Minibinder design against tRNA CCA-pyrophosphorylase

The target is tRNA CCA-pyrophosphorylase from Methanosarcinales.

Target sequence: MIETILISARTIDQGATLEEKTSQAYFDAAAYCELNESNLAALGLSVGENARVTTPHGTVVVPVKIDDRLPDDISFIPMGPWSNAVLDPDTCGCGMPGFKGVPAKIEPTTDSVLGMKELMATYKE

Starting binder sequence: GSLIDRYKISLKKYANESLYKELIKNIDEIVKENPNFSEEELIEKIFMEQVDYFPGVKYVLKEVYN

In silico complex, binder last:
């Protein structure tokens, strides 16, 4: 388990895809958590393996990707349905990308990543 | 419809005035463009469009259904 500040922003890949939000291309563009190499090693995770990200606002399971430009204390999930599960609803919501970090605990898991409709269903319960 | 009305009421708790106007406009367009959708189908489409840029959508959805 590691603790970071989780940030989120719109990515170039999301801007390049106008695909159906239940498609694999949309999923690949939005459902992941980026960490640097040191953090992946500390978690015992390889690229593509799943992590559970938990904040005061919720929890989400996503595969990890590597971005060595990130500091040790920062993690990143693209702005979208999966980051939305763990972000503060109140704060950067002008429809614009913005920086607001939230404390996050990140741990390895064998749990599956929820698809878009499964994720939506968790909010109806 | 009552689910759409509940969604609009709940939005005020989680969006500033500028974002609220944008979210309402998006809802009204979806409703107009999909006259044969059930309210459940409308809420699903609204969620999928707003979830990319409105983190509060999860709390709005919980309030609509609970």
């Amino acid at each position: 388990m590691i603790e970071t500040i989780l940030i989120s922003a719109r990515t170039i890949d999301q801007g390049a895809t106008l695909e159906e939000k239940t498609s694999q291309a949309y999923f690949d563009a939005a459902a992941y958590c980026e960490l640097n190499e040191s953090n992946l090693a500390a978690l015992g995770l390889s690229v593509g393996e799943n992590a559970r990200v938990t904040t005061p606002h919720g929890t989400v399971v996503v595969p990890v990707k590597i971005d060595d430009r990130l500091p040790d204390d920062i993690s990143f999930i693209p702005m979208g349905p999966w980051s939305n599960a763990v972000l503060d609803p109140d704060t950067c919501g002008c429809g614009m990308p913005g920086f607001k970090g939230v404390p996050a605990k990140i741990e390895p898991t064998t749990d599956s990543v929820l698809g878009m409709k499964e994720l939506m269903a968790t909010y109806k319960e | 419809g009552s689910l759409i009305d509940r969604y609009k009421i709940s939005l005020k708790k989680y969006a500033n005035e500028s974002l609220y106007k944008e979210l309402i406009k998006n809802i009204d367009e979806i409703v107009k463009e999909n006259p044969n959708f059930s309210e459940e189908e409308l809420i699903e489409k609204i969620f999928m469009e707003q979830v990319d840029y409105f983190p509060g959508v999860k709390y709005v959805l919980k309030e609509v259904y609970n």

All structures and binding outcomes here are computed predictions, not measurements.

1. Incorporating L19->W + Y65->L into the starting binder is predicted to reduce affinity. Binder L19 rests against target G93 and C94, whereas W19 finds no lasting partner, suggesting that the bulky indole suits this loop poorly. L65 keeps the tyrosine's contact with target K124, and binder N66 gains a hydrogen bond to the backbone of target Y123. The starting design remains the current lead.

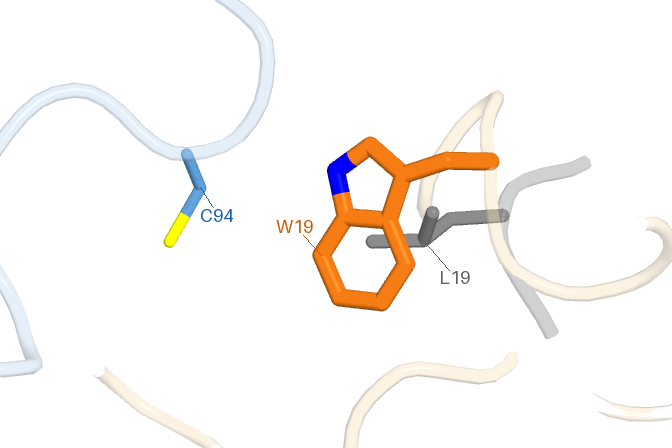
L19->W near target C94, with the old binder laid onto the new pose, the old side chain gray, the new one orange and the target blue. Each close-up shows one of several predicted models, with close polar atoms joined by dashes; a bond that most other predictions lack is treated as absent in the text.

2. Consider E49->K + L61->D. Relative to the current lead, predicted affinity is sharply lowered, and the binder cannot be placed reliably. Binder E49 only grazes target K21, while L61 lies against target M120 and Y123. A carboxylate is probably costly on that hydrophobic surface, though the charge reversal near target K21 may also contribute.

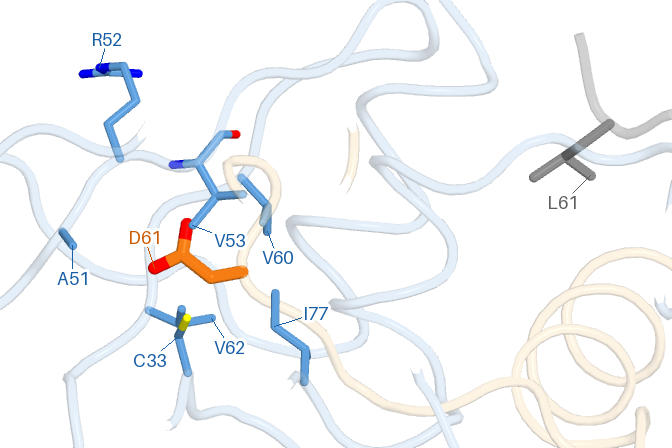
L61->D, with the variant laid onto the earlier design's pose and target C33, A51, R52, V53, V60, V62 and I77 drawn.

3. The predicted outcome of L19->V + K58->E + L61->I is a large loss of binding. No dependable pose emerges, so only the old contacts offer clues. Binder K58 hydrogen-bonds to the backbone of target N84 and L87, a donor role that a glutamate side chain cannot fill. The beta-branched V19 and I61 might also fit less well than the leucines beside target C94 and M120, respectively.

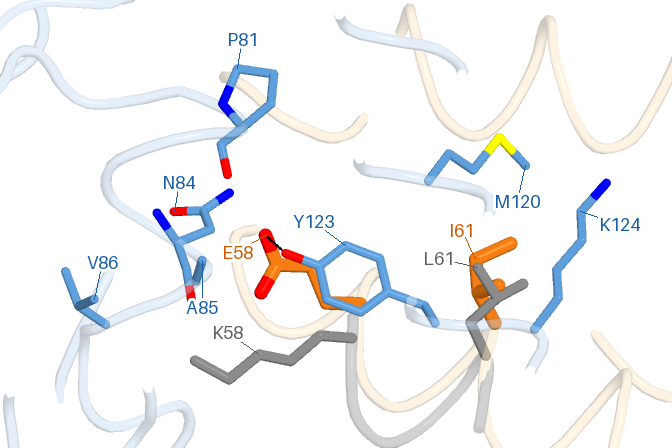
K58->E + L61->I with target P81, N84, A85, V86, M120, Y123 and K124.

4. Incorporating M48->H + P55->M + Y65->I is expected to reduce affinity, and the resulting pose is uncertain. In the current lead, M48 lies against target T22, M116 and K117, P55 meets target P89, and Y65 meets target K124. A polar, rigid histidine may be a poor substitute for flexible methionine, but the three effects cannot be separated.

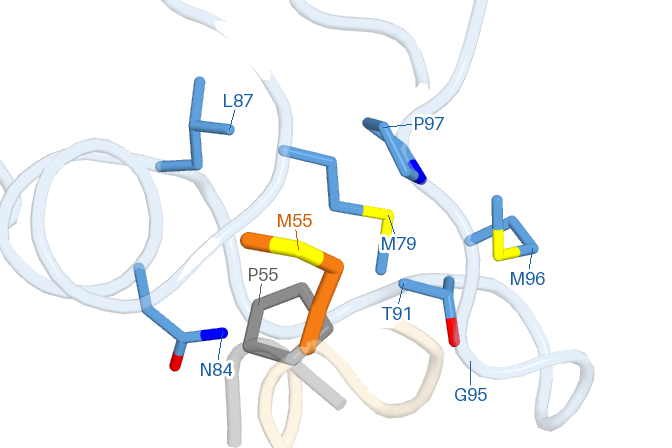
P55->M with target M79, N84, L87, T91, G95, M96 and P97.

5. Consider E40->Y + Y53->I + F54->Y. Modelled affinity falls far below that of the current lead, with no trustworthy placement of the binder. Tyrosine at 40 cannot reproduce the glutamate's salt bridge to target K124, which is one plausible cost. The other edits alter a binder loop in which Y53 brushes target G95 and the F54 backbone hydrogen-bonds to target N84.

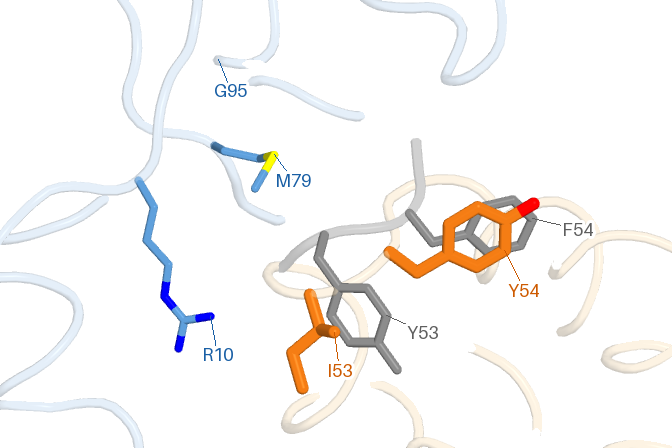
Y53->I + F54->Y with target R10, M79 and G95.

6. The computed outcome of Y14->K + Y65->F is a loss of binding. Binder Y14 has no persistent target contact, K14 only skims target G93, and F65 stays against target K124, so the edited sites explain little. Elsewhere, binder E44 gains a salt bridge to target K124, but the backbones of binder V51 and F54 lose their hydrogen bonds to target N84. The cost may therefore be indirect.

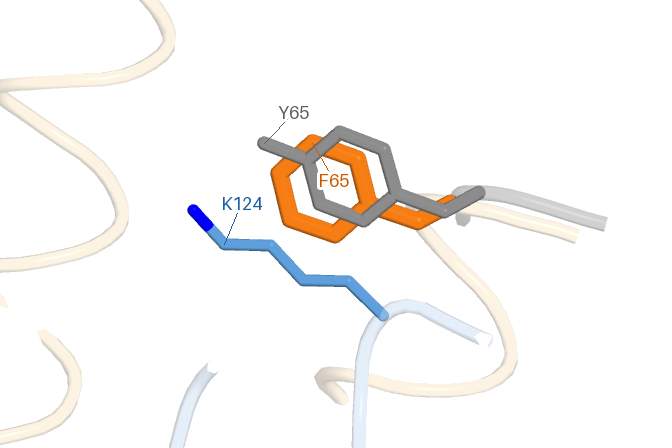
Y65->F beside target K124.

7. Incorporating V51->A + Y59->V is predicted to boost affinity. In the binder's third helix, A51 gives up the valine's packing against target N84 but keeps the backbone hydrogen bond to it and the contact with target P81. V59, like the tyrosine, touches target P89. Binder D52 trades its salt bridge with target K21 for one with R10 and settles against target K21 and Y26. The smaller alanine may let this region seat better, although neither edit is tested alone. This variant becomes the current lead.

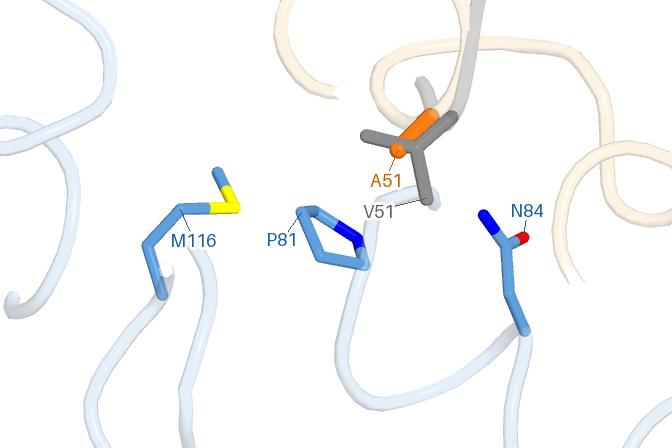
V51->A with target P81, N84 and M116.

8. Consider V59->A + K62->R. Relative to the current lead, predicted affinity is greatly lowered. Both residues belong to the binder's fourth helix and keep their partners, target P89 for position 59 and target Y123 for position 62. New contacts even appear, including a salt bridge from binder E44 to target K117. The contacts do not explain this loss.

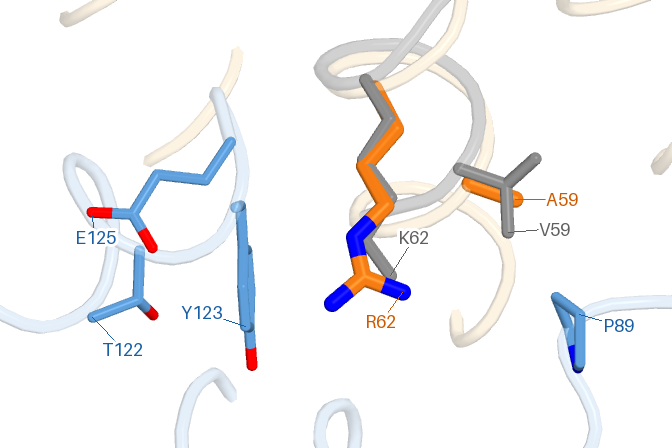
V59->A + K62->R with target P89, T122, Y123 and E125.

9. The predicted outcome of V59->Y + L61->F + Y65->F is a gain in binding. F61 keeps the leucine's contacts with target M120 and Y123 and also reaches K124, so its ring plausibly covers that target helix more fully. The restored Y59 meets target P89, and F65 stays on target K124. Binder E44 gains a salt bridge to that lysine and binder F47 reaches target M116, while binder K58 loses its hydrogen bonds to target N84 and L87. All three edits are carried forward.

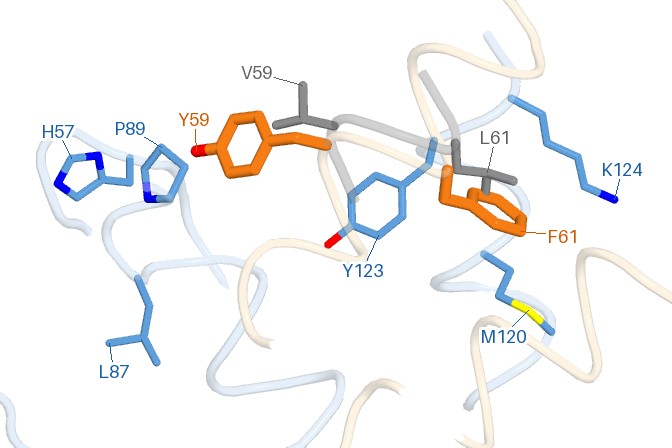
V59->Y + L61->F with target H57, L87, P89, M120, Y123 and K124.

10. Incorporating L19->F + M48->L is expected to reduce affinity substantially. F19 rests on target G93, which the leucine only brushes in the current lead. L48 retains the methionine's contacts with target K21, M116 and M120 and adds a backbone hydrogen bond to K21. Binder F47 loses target M116, perhaps because a branched neighbor shifts the packing, but this hardly accounts for so large a drop.

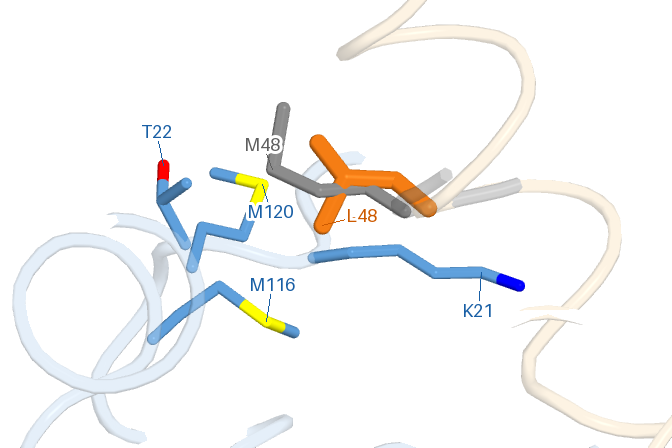
M48->L with target K21, T22, M116 and M120.

11. Consider L19->M + K58->Q + F61->Y. Computed affinity is lower than that of the current lead. Binder K58 hydrogen-bonds to the backbone of target H57 and A85, whereas the shorter, neutral Q58 bonds to that of N84. Y61 keeps the phenylalanine's partners, M19 remains peripheral, and binder F47 again loses target M116. Both the changed hydrogen bonding and the added hydroxyl near target M120 are possible costs.

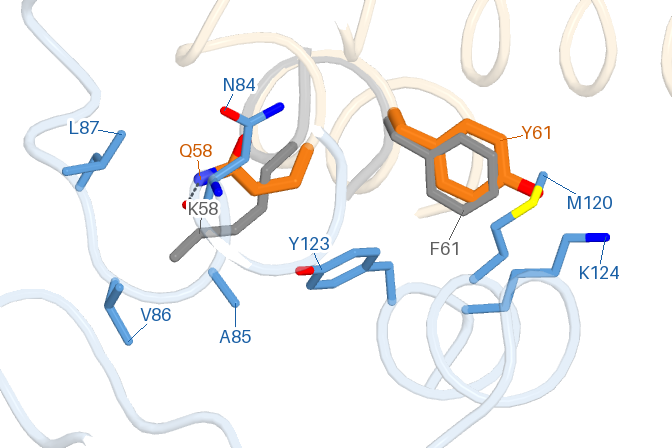
K58->Q + F61->Y with target N84, A85, V86, L87, M120, Y123 and K124.

12. The modelled outcome of D52->T + Y53->L + F65->W is a large loss of binding, with no reliable pose. Binder D52 forms a salt bridge with target K21 and hydrogen bonds with target Q14 and Y26, a network that neutral threonine is unlikely to sustain. Binder Y53 has only glancing contacts, but its replacement, or the larger ring beside target K124, could also matter.

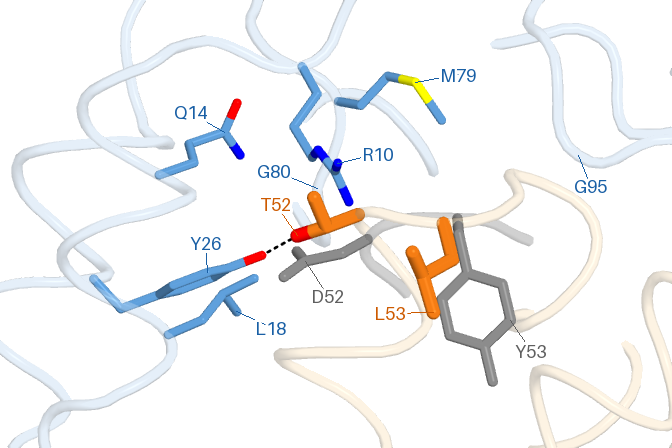
D52->T + Y53->L with target R10, Q14, L18, Y26, M79, G80 and G95.

13. Incorporating A51->V + K62->E is predicted to reduce affinity. V51 keeps target G80 and P81 and presses against N84, but loses the alanine's backbone hydrogen bond to that residue. E62 lies against target Y123 as the lysine does. Together with variant 7, this suggests that the smaller side chain suits position 51, although the charge reversal at 62 may share responsibility.

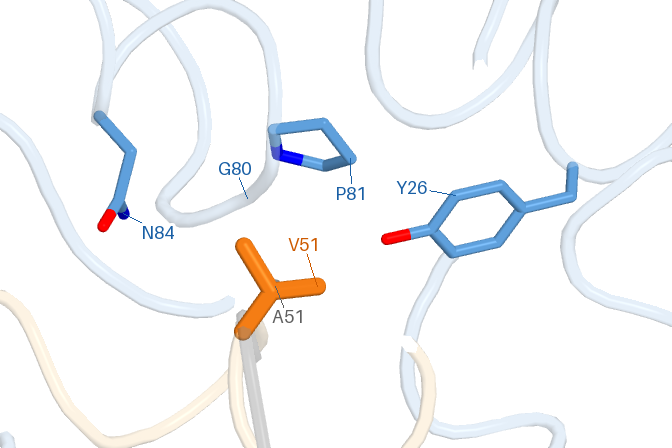
A51->V with target Y26, G80, P81 and N84.

14. Consider Y53->A + P55->A + K58->E. Relative to the current lead, expected affinity is lowered. Position 53 stays marginal, while A55 exchanges the proline's contact with target T91 for P97 and makes a backbone-to-backbone hydrogen bond with target G95. E58 retains a hydrogen bond to the backbone of target A85 but loses the one to H57. An acid near backbone carbonyls may cost more than the new loop bond provides.

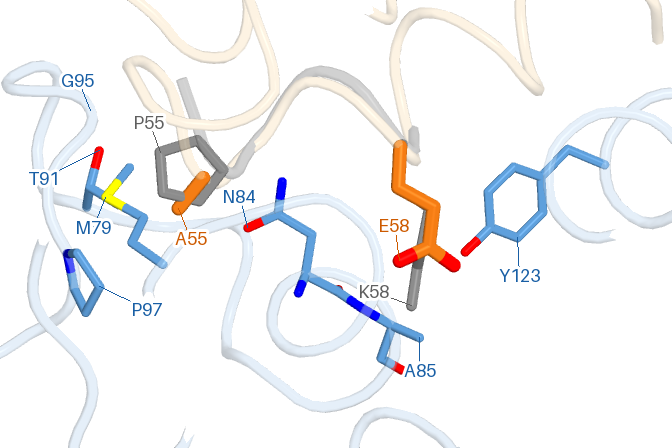
P55->A + K58->E with target M79, N84, A85, T91, G95, P97 and Y123.

15. The predicted outcome of D52->S + Y53->R + V57->I is a steep loss of binding. S52 makes only faint contacts, giving up the aspartate's salt bridge to target K21 and hydrogen bonds to target Q14 and Y26. R53 puts a positive charge close to target R10, and I57, like the valine, merely grazes target N84. Removing an acid and adding a base probably both work against this positively charged patch.

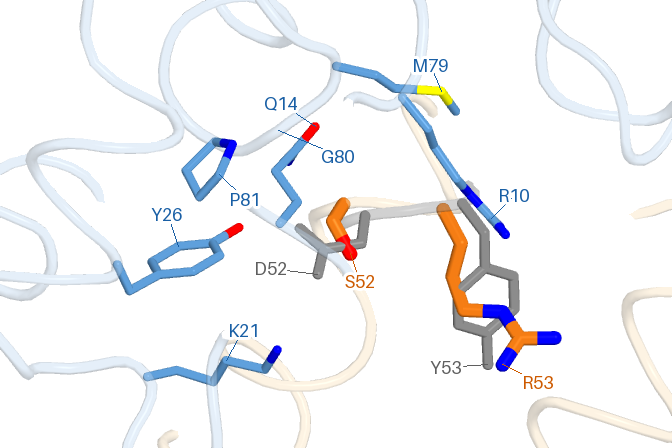
D52->S + Y53->R with target R10, Q14, K21, Y26, M79, G80 and P81.

16. Incorporating N16->D + P55->T + N66->H is predicted to boost affinity. T55 keeps the proline's contact with target T91, adds L87, and hydrogen-bonds to the backbone of target G95 through both its own backbone and its hydroxyl. D16 stays against target G93, now bonding through its backbone instead of its side chain. H66 turns a slight contact with target E125 into packing and a hydrogen bond to its backbone. Binder L19 also regains target C94. The added hydrogen bonds plausibly help, though no edit can be credited alone. This variant becomes the current lead.

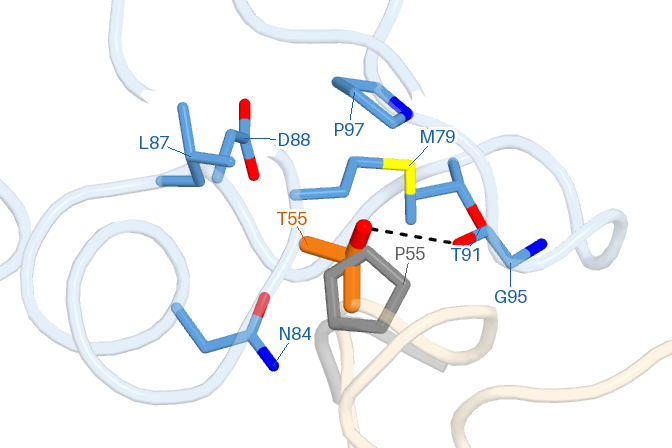
P55->T with target M79, N84, L87, D88, T91, G95 and P97.

17. Consider M48->L + D52->N + Y53->V. Predicted affinity drops far below that of the current lead. N52 preserves the hydrogen bond to target Y26 but loses the salt bridge to K21, suggesting that the aspartate's charge matters as well as its shape. L48 keeps target M116 and gains L18 and a backbone hydrogen bond to K21, but no longer lies against target K21, T22 or M120. Binder F47 loses target M116, and V53 remains as marginal as the tyrosine.

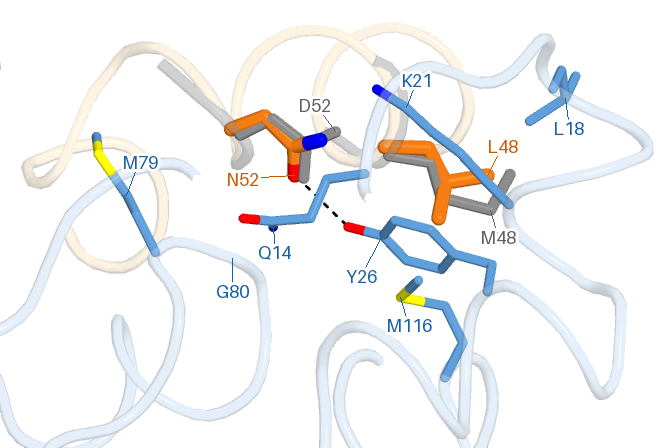
M48->L + D52->N with target Q14, L18, K21, Y26, M79, G80 and M116.

The best design overall is variant 16, which is predicted to bind far better than the start and has a confidently modelled interface. Its net edits are N16->D + V51->A + P55->T + L61->F + Y65->F + N66->H.

Final binder sequence: GSLIDRYKISLKKYADESLYKELIKNIDEIVKENPNFSEEELIEKIFMEQADYFTGVKYVFKEVFH

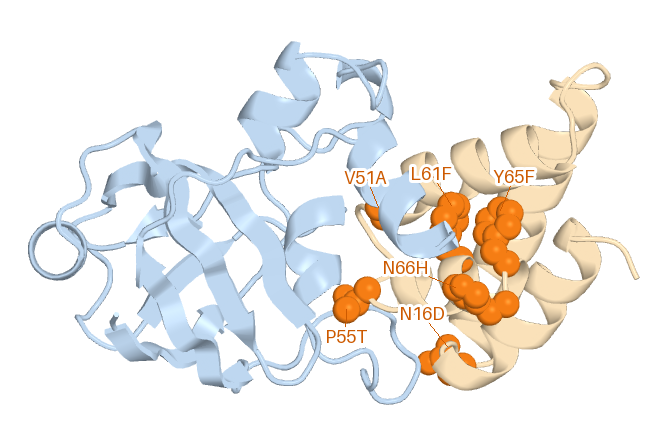
The whole final complex, with the target pale blue, the binder pale orange and the side chains that differ from the start as orange spheres.

The predictions favor a binder that covers target P81, M116, M120 and Y123 with a hydrophobic face. That face has aromatic rings at binder positions 47 and 61, a flexible methionine at 48, and a small alanine at 51 whose backbone reaches target N84. At its edge, the binder's acidic E40 and E44 pair with target K124, binder F65 rests against the same lysine, and binder K62 lies along target Y123.

The favored polar contacts are an aspartate at binder position 52, facing target K21 and Y26, and a lysine at 58, donating hydrogen bonds to the backbone of target H57 and A85. Along the target loop from L87 to G95, the best model uses a small hydroxyl-bearing residue at binder position 55, the backbone of position 16, leucine at 19, and tyrosines at 14 and 59 against target P89. Binder H66 extends the interface to target E125.

The predictions disfavor neutralizing binder D52, placing a positive charge near target R10, putting an acid at binder position 58 or 61, and replacing binder L19, M48 or K62. Every variant combines edits, and position 52 never changes without 53, so these preferences are inferences from groups of changes. A design that keeps the hydrophobic face, D52 and K58 together is the one the predictions support best.